The target was a bacterial HPr domain-containing protein.

Target sequence: MIRQQIIIQNKLGLHTRAAAKLVDVAKRYESNIELIYRDRIVNAKSIMGVITLGAQKDSVVDVAIDGSDENVAFEALQKLVNEKFGED

Starting minibinder sequence: ARERIEELFREMRREIATGRPSEARSDAIFAEAVRVTLDGGLPEHEVDLDDGEVRRLAFAAQALIAAQ

Predicted structure:
Amino acid sequence: MIRQQIIIQNKLGLHTRAAAKLVDVAKRYESNIELIYRDRIVNAKSIMGVITLGAQKDSVVDVAIDGSDENVAFEALQKLVNEKFGED
Amino acid sequence: ARERIEELFREMRREIATGRPSEARSDAIFAEAVRVTLDGGLPEHEVDLDDGEVRRLAFAAQALIAAQ
């Protein structure tokens, strides 16, 4: 099990388009992936959940990943965040 | 693509109006709306115009689902 933080770096934050990219990446992995922000816990594979987090640029979001592919799943999410979701 | 997104918004409003939205169906509707936005090449400013509506509907659906 992994519990790590990601810091949102794109200008618009986790708005609809960025949220869709996160969900698309998360769905590639078998691990259970949760995002925790402002006392909300959402399934990273649910677009409805991720959209409602409201994370902005510079927001610190906890990521909890548990599964056989948890390490590669986290690396993929971190890479997406580092790429600013292909924005900026 | 805007017409399809508006159709999906109407479908989501109907799901919420039941008072007992299905989590799987609700998520599928939002996923399709987002997919149409990304694949249809809609300008970012047009997507941003709808962002508040998407968020409001998502919150409403989640609140009802959590109450079940």

All structures and outcomes described here were computed, and none was tested by experiment.

The first design changed binder aspartate 27 to phenylalanine in the second helix. The aspartate had rested against target Ser46 and formed hydrogen bonds with it and with the backbone of Ile47 and Met48. The predicted effect was strongly negative, and no reliable binding pose emerged. A phenyl ring cannot accept such hydrogen bonds, so the substitution probably removed a polar anchor.

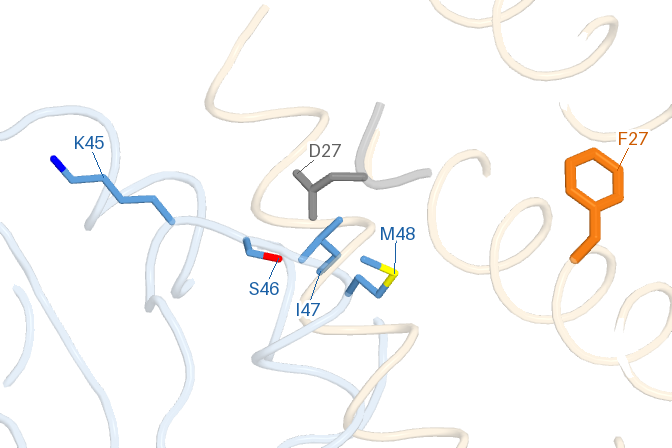
Binder aspartate 27 to phenylalanine, overlaid on the parent pose, with the old side chain in gray, the new one in orange and target Lys45, Ser46, Ile47 and Met48 in blue. Only one of the repeated predictions is pictured each time, with dashes for its possible hydrogen bonds; a bond that most other predictions lack is treated as absent in the text.

On the same helix, binder phenylalanine 30, which lay against target Met48, was changed to arginine. This had a large negative predicted effect, leaving the binder's placement uncertain. A charged group was presumably a poor partner for the nonpolar methionine side chain.

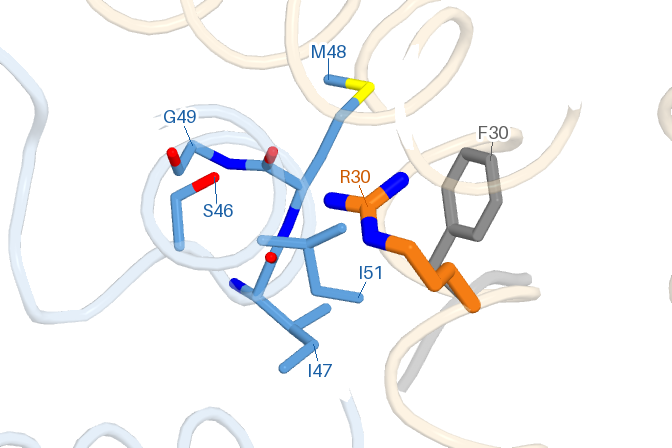
Binder phenylalanine 30 to arginine, overlaid on the parent pose beside target Ile47, Met48 and Ile51.

The next design combined aspartate 27 to serine with phenylalanine 30 to asparagine, altering the binder's hydrogen bonds around target Ser46 and its packing against Met48. The predicted effect was again strongly negative, with no dependable pose. Serine may have been too short and asparagine too polar, although their contributions could not be separated.

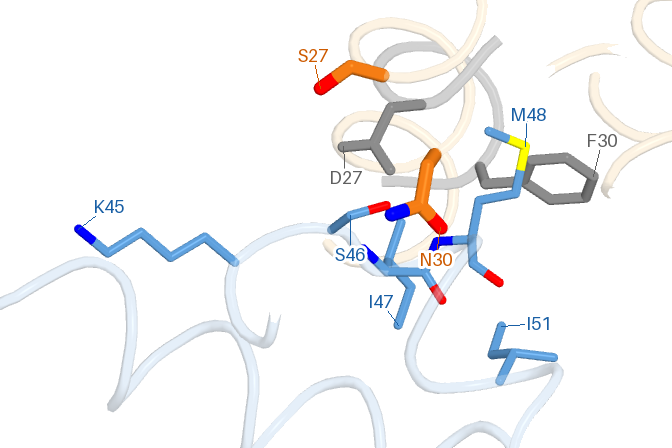
Binder aspartate 27 to serine and phenylalanine 30 to asparagine, overlaid on the parent pose near target Ser46, Ile47 and Met48.

Binder leucine 38, which met target Arg17 from the end of the second helix, was changed to glutamine. The predicted effect was neutral, and the parent sequence was retained. Glutamine only grazed target Arg17, Ala20 and Lys21. Elsewhere, binder Leu49 gained contact with target Thr16, while binder Gln62 lost its hydrogen bonds to target Arg40 and Thr52. The original leucine contact thus appeared dispensable.

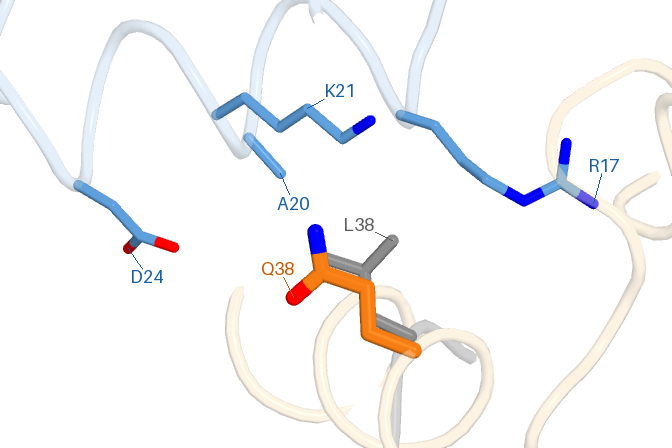
Binder leucine 38 to glutamine, with target Arg17, Ala20, Lys21 and Asp24.

In the binder's third helix, valine 54 to glutamate replaced a side chain that had leaned on target Ile51. A strongly negative predicted effect followed, and the complex could not be modelled with confidence. The likely cause was the cost of burying a carboxylate against a hydrocarbon side chain.

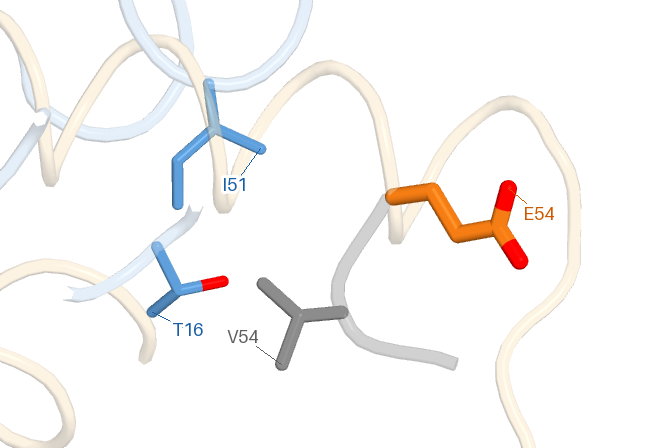
Binder valine 54 to glutamate, overlaid on the parent pose beside target Thr16 and Ile51.

Another design paired aspartate 27 to glutamate with alanine 31 to serine. The binder's aspartate had bonded to the target segment from Ser46 to Met48, whereas the alanine scarcely reached Ile47. The predicted effect was neutral, so neither substitution was kept. Glutamate preserved the hydrogen bonds to target Ser46 and the Ile47 backbone, though not to Met48, and serine remained peripheral. Binder Arg55 gained a bond to the backbone of target Thr52 and binder Ala58 met target Met48, but binder Gln62 lost its bond to target Arg40. A longer carboxylate seemed able to serve much the same anchoring role.

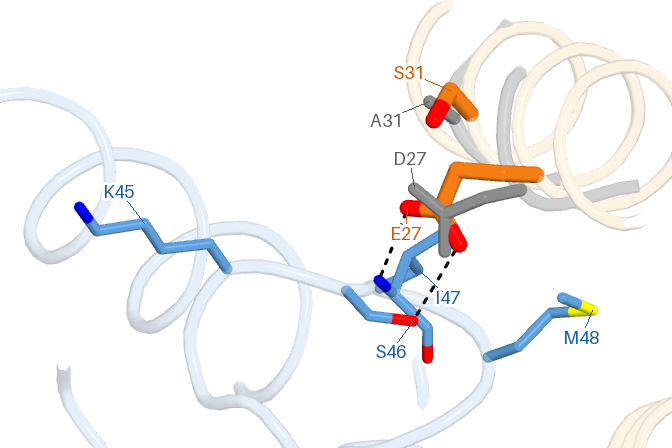
Binder aspartate 27 to glutamate and alanine 31 to serine, with target Ser46, Ile47 and Met48.

Alanine 61 to lysine and glutamine 62 to methionine were introduced together in the binder's third helix. The alanine had lightly brushed target Met48, while the glutamine had hydrogen-bonded to target Arg40 and Thr52 and contacted Met48 and Thr52. Their joint predicted effect was negative, and no trustworthy pose was obtained. Either the lost polar contacts or a new positive charge near target Arg40 could have contributed.

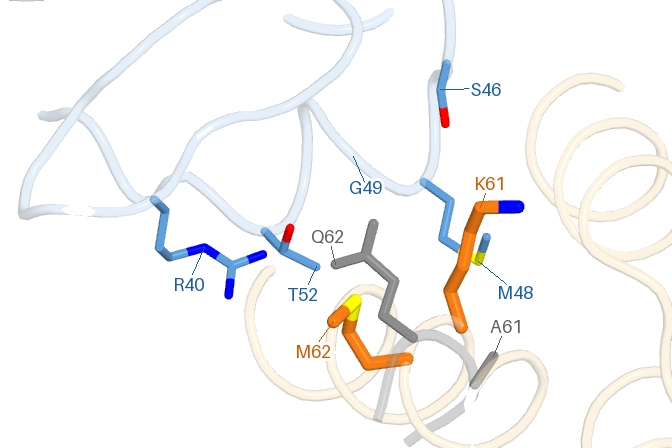
Binder alanine 61 to lysine and glutamine 62 to methionine, overlaid on the parent pose near target Arg40, Met48 and Thr52.

Binder aspartate 27 to tyrosine was then combined with aspartate 51 to asparagine. The former aspartate had bonded to target Ser46 and the adjoining backbone, and the latter, in the third helix, to the side chain and backbone of target Thr16. The predicted effect was strongly negative, with no reliable bound arrangement. Given the earlier result with phenylalanine, the aromatic ring at position 27 may have sufficed to cause this, leaving the influence of asparagine unknown.

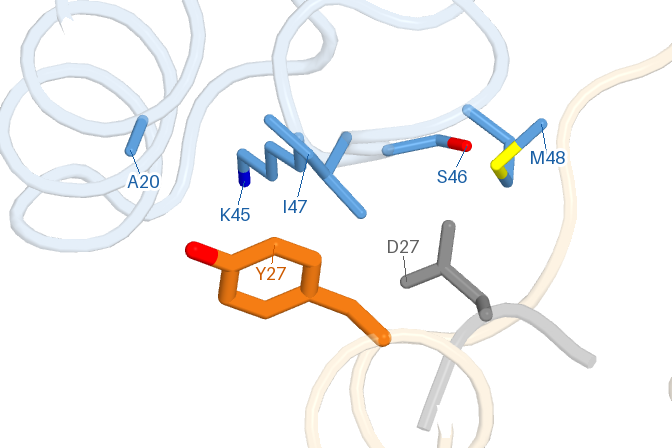
Binder aspartate 27 to tyrosine, with target Ser46, Ile47 and Met48.

Binder alanine 61, at the fringe of contact with target Met48, was next changed to tyrosine alone. The predicted effect was large and negative. No confident complex was available to explain it, but the position may have lacked room for a bulky side chain, which would also fit the design containing lysine there.

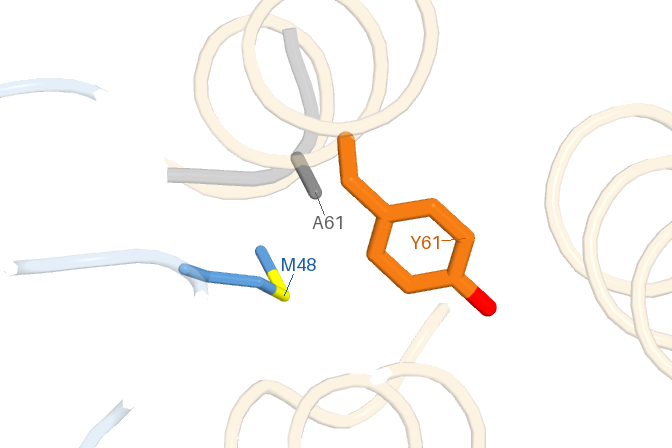
Binder alanine 61 to tyrosine, with target Met48.

Phenylalanine 30 to leucine altered the binder's second helix where the aromatic ring had pressed against target Met48. The predicted effect was strongly positive, and this design became the parent sequence. Leucine maintained the Met48 contact, binder Ile65 joined it there, and binder Asp51 settled against target Thr16. Binder Gln62 gave up its contact with target Met48 and its hydrogen bonds to Arg40 and Thr52, suggesting that these were not essential. A smaller side chain that remained nonpolar, unlike arginine or asparagine, probably let the helices fit more comfortably around the methionine.

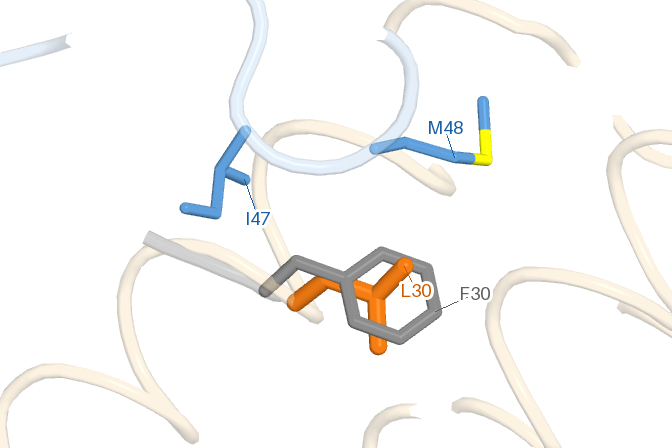
Binder phenylalanine 30 to leucine, with target Ile47 and Met48.

On this background, valine 47 to aspartate and alanine 58 to threonine were made in the binder's third helix. The valine had only skimmed target Arg17, while the alanine sat against target Ile51. Together they had a strongly negative predicted effect, and the binder could not be placed reliably. Threonine may have crowded Ile51, or either substitution may have destabilized the helix.

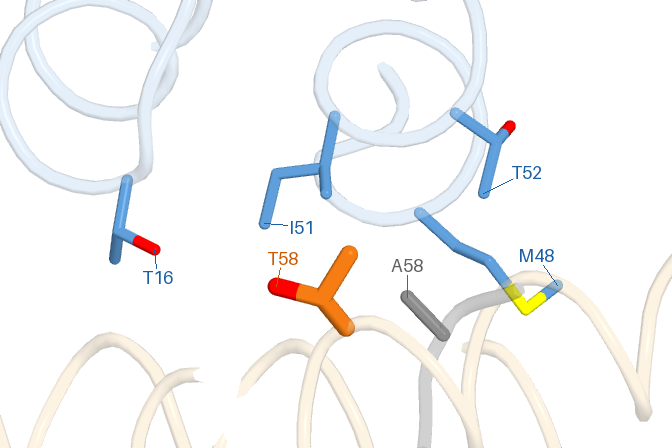
Binder alanine 58 to threonine, overlaid on the parent pose near target Met48, Ile51 and Thr52.

The following design changed binder aspartate 39 to glutamate and arginine 55 to glutamine. The aspartate, in the second helix, had no persistent target contact, and the arginine, in the third, made only glancing contact with target Thr16 and Ile51. The predicted effect was positive, and both substitutions entered the parent sequence. Binder Glu39 still lacked a steady partner, but Gln55 hydrogen-bonded to the backbone of target Thr16 and lay against Ile51. Binder Asp51 formed a salt bridge with target Arg17 and now bonded to Thr16 through its own backbone in place of its side chain. Binder Val54 replaced Val34 against that threonine, and binder Ile65 left target Met48. The contacts pointed to glutamine as the likelier contributor, although no design isolated it.

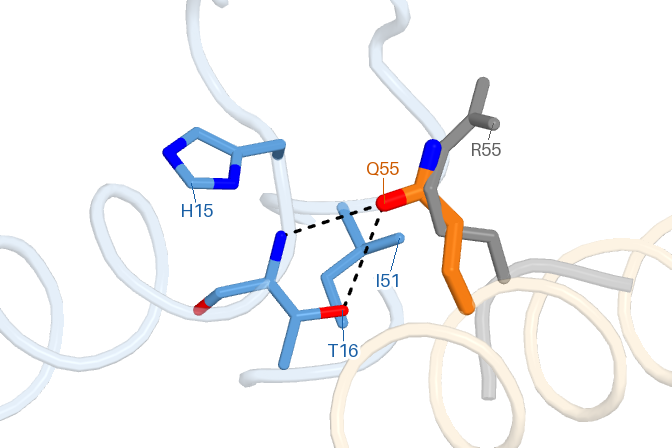
Binder arginine 55 to glutamine, with target His15, Thr16 and Ile51.

Binder phenylalanine 59, which covered target Ile51 and Thr52 from the third helix, was changed to leucine. Here the predicted effect was strongly negative. Leucine kept only the Thr52 contact, and binder Gln55 lost its bond to the backbone of target Thr16. Binder Asp51 lost its salt bridge and reverted to bonding with that threonine through its side chain. Leucine was apparently too small to span the patch, which may have shifted the helix.

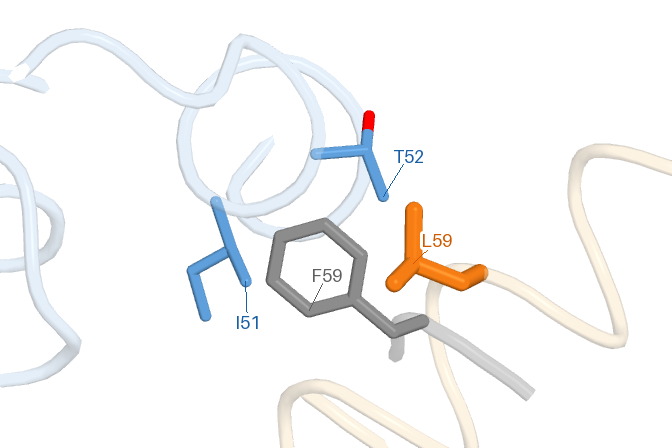
Binder phenylalanine 59 to leucine, with target Ile51 and Thr52.

Aspartate 27 to leucine was then paired with glutamine 55 to tryptophan. The binder's aspartate had engaged target Ser46, Ile47 and Met48, and its glutamine had bonded to the backbone of target Thr16 while touching Ile51. The pair produced a large negative predicted effect and no credible pose. Replacing hydrogen-bonding partners of the target backbone on both helices was a plausible cause.

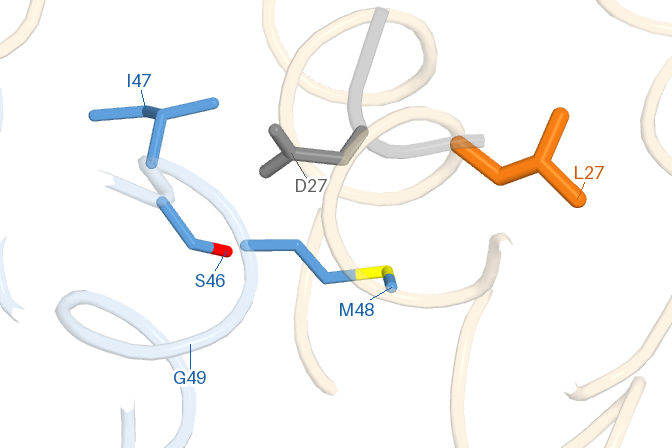
Binder aspartate 27 to leucine, overlaid on the parent pose near target Ser46, Ile47 and Met48.

Binder aspartate 51 to leucine replaced a residue that had formed a salt bridge with target Arg17, touched Thr16 and bonded to it through the binder backbone. The predicted effect was positive, and the substitution was carried into the parent sequence. Leucine retained the backbone hydrogen bond and nestled against both target Thr16 and Arg17. Packing against the nonpolar portions of these residues was probably worth more than the salt bridge, and it avoided the cost of stripping water from a carboxylate.

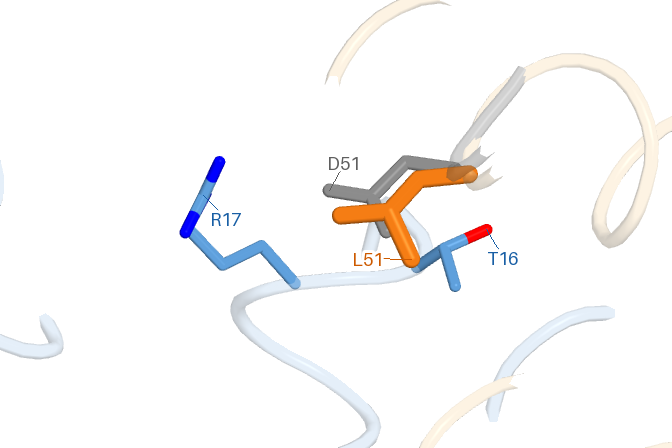
Binder aspartate 51 to leucine, with target Thr16 and Arg17.

In the binder's second helix, serine 26 to valine accompanied aspartate 27 to leucine. The serine had touched target Met48, and the aspartate had bonded to Ser46 and the backbone of Ile47 and Met48. The predicted effect proved strongly negative. Both new side chains contacted target Met48, but the aspartate's hydrogen bonds disappeared and binder Ala58 parted from target Ile51. Nonpolar contact seemed unable to replace the carboxylate, although a cost from valine could not be excluded.

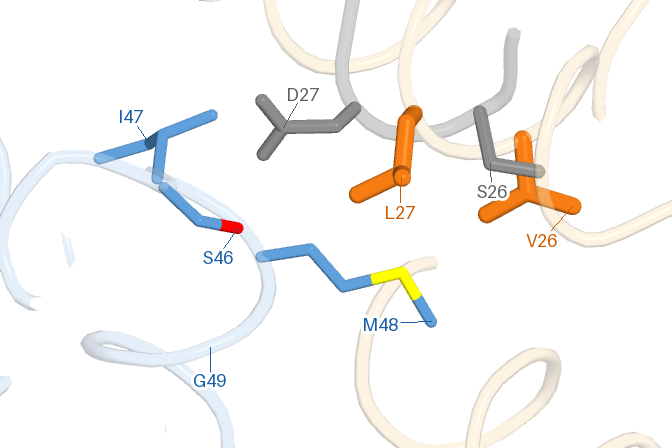
Binder serine 26 to valine and aspartate 27 to leucine, with target Ser46, Ile47 and Met48.

Binder phenylalanine 59, lying across target Ile51 and Thr52, was also changed to tryptophan. The predicted effect was neutral, and the parent sequence kept phenylalanine. Tryptophan preserved both contacts and reached target Gly54, while binder Gln55 lost its packing against target Ile51. Either aromatic ring appeared large enough to cover the patch, with no evident benefit from extra bulk.

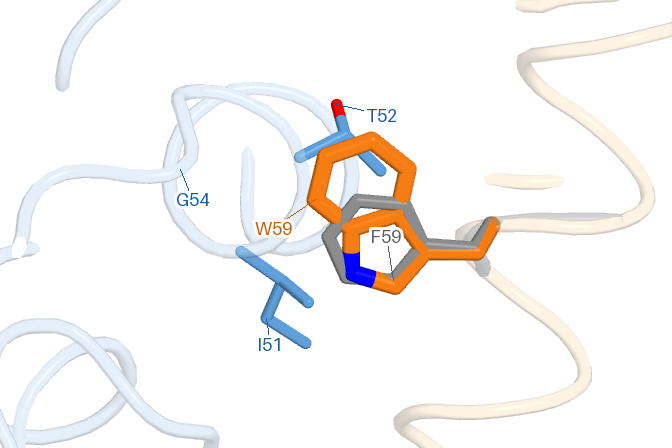
Binder phenylalanine 59 to tryptophan, with target Ile51, Thr52 and Gly54.

The best design overall carried phenylalanine 30 to leucine, aspartate 39 to glutamate, aspartate 51 to leucine and arginine 55 to glutamine. Their combined predicted effect relative to the starting sequence was strongly positive, and the interface was modelled with confidence.

Final binder sequence: ARERIEELFREMRREIATGRPSEARSDAILAEAVRVTLEGGLPEHEVDLDLGEVQRLAFAAQALIAAQ

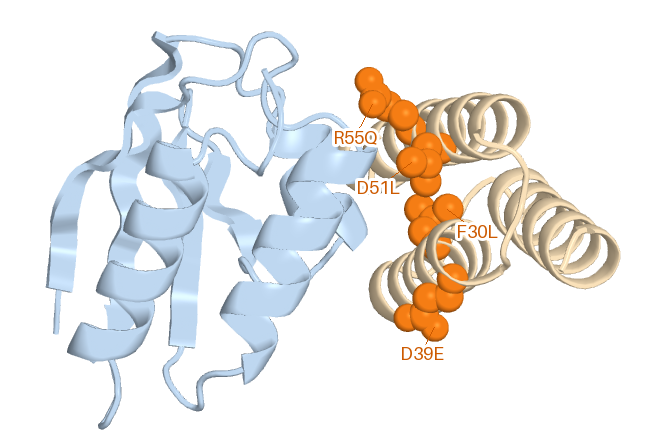
The whole final complex, with the target in pale blue, the binder in pale orange and the side chains that differ from the start as orange spheres.

Taken together, the predictions favored a carboxylate at binder position 27, either aspartate or glutamate, to bond with target Ser46 and the neighboring backbone. Beside this anchor they favored well-fitted nonpolar side chains on the binder: leucine at 30 against target Met48, leucine at 51 against target Thr16 and Arg17, valine at 54, and an aromatic ring at 59 across target Ile51 and Thr52. Support for glutamine at 55, bonding to target Thr16, and alanine at 58, against target Ile51, came only from paired substitutions. In the final model, binder Glu44 and Asp48 formed salt bridges with target Arg17, although neither position was varied. The predictions disfavored removing the carboxylate at binder position 27, placing arginine at 30 or glutamate at 54, shrinking the side chain at 59, and adding bulk at 61.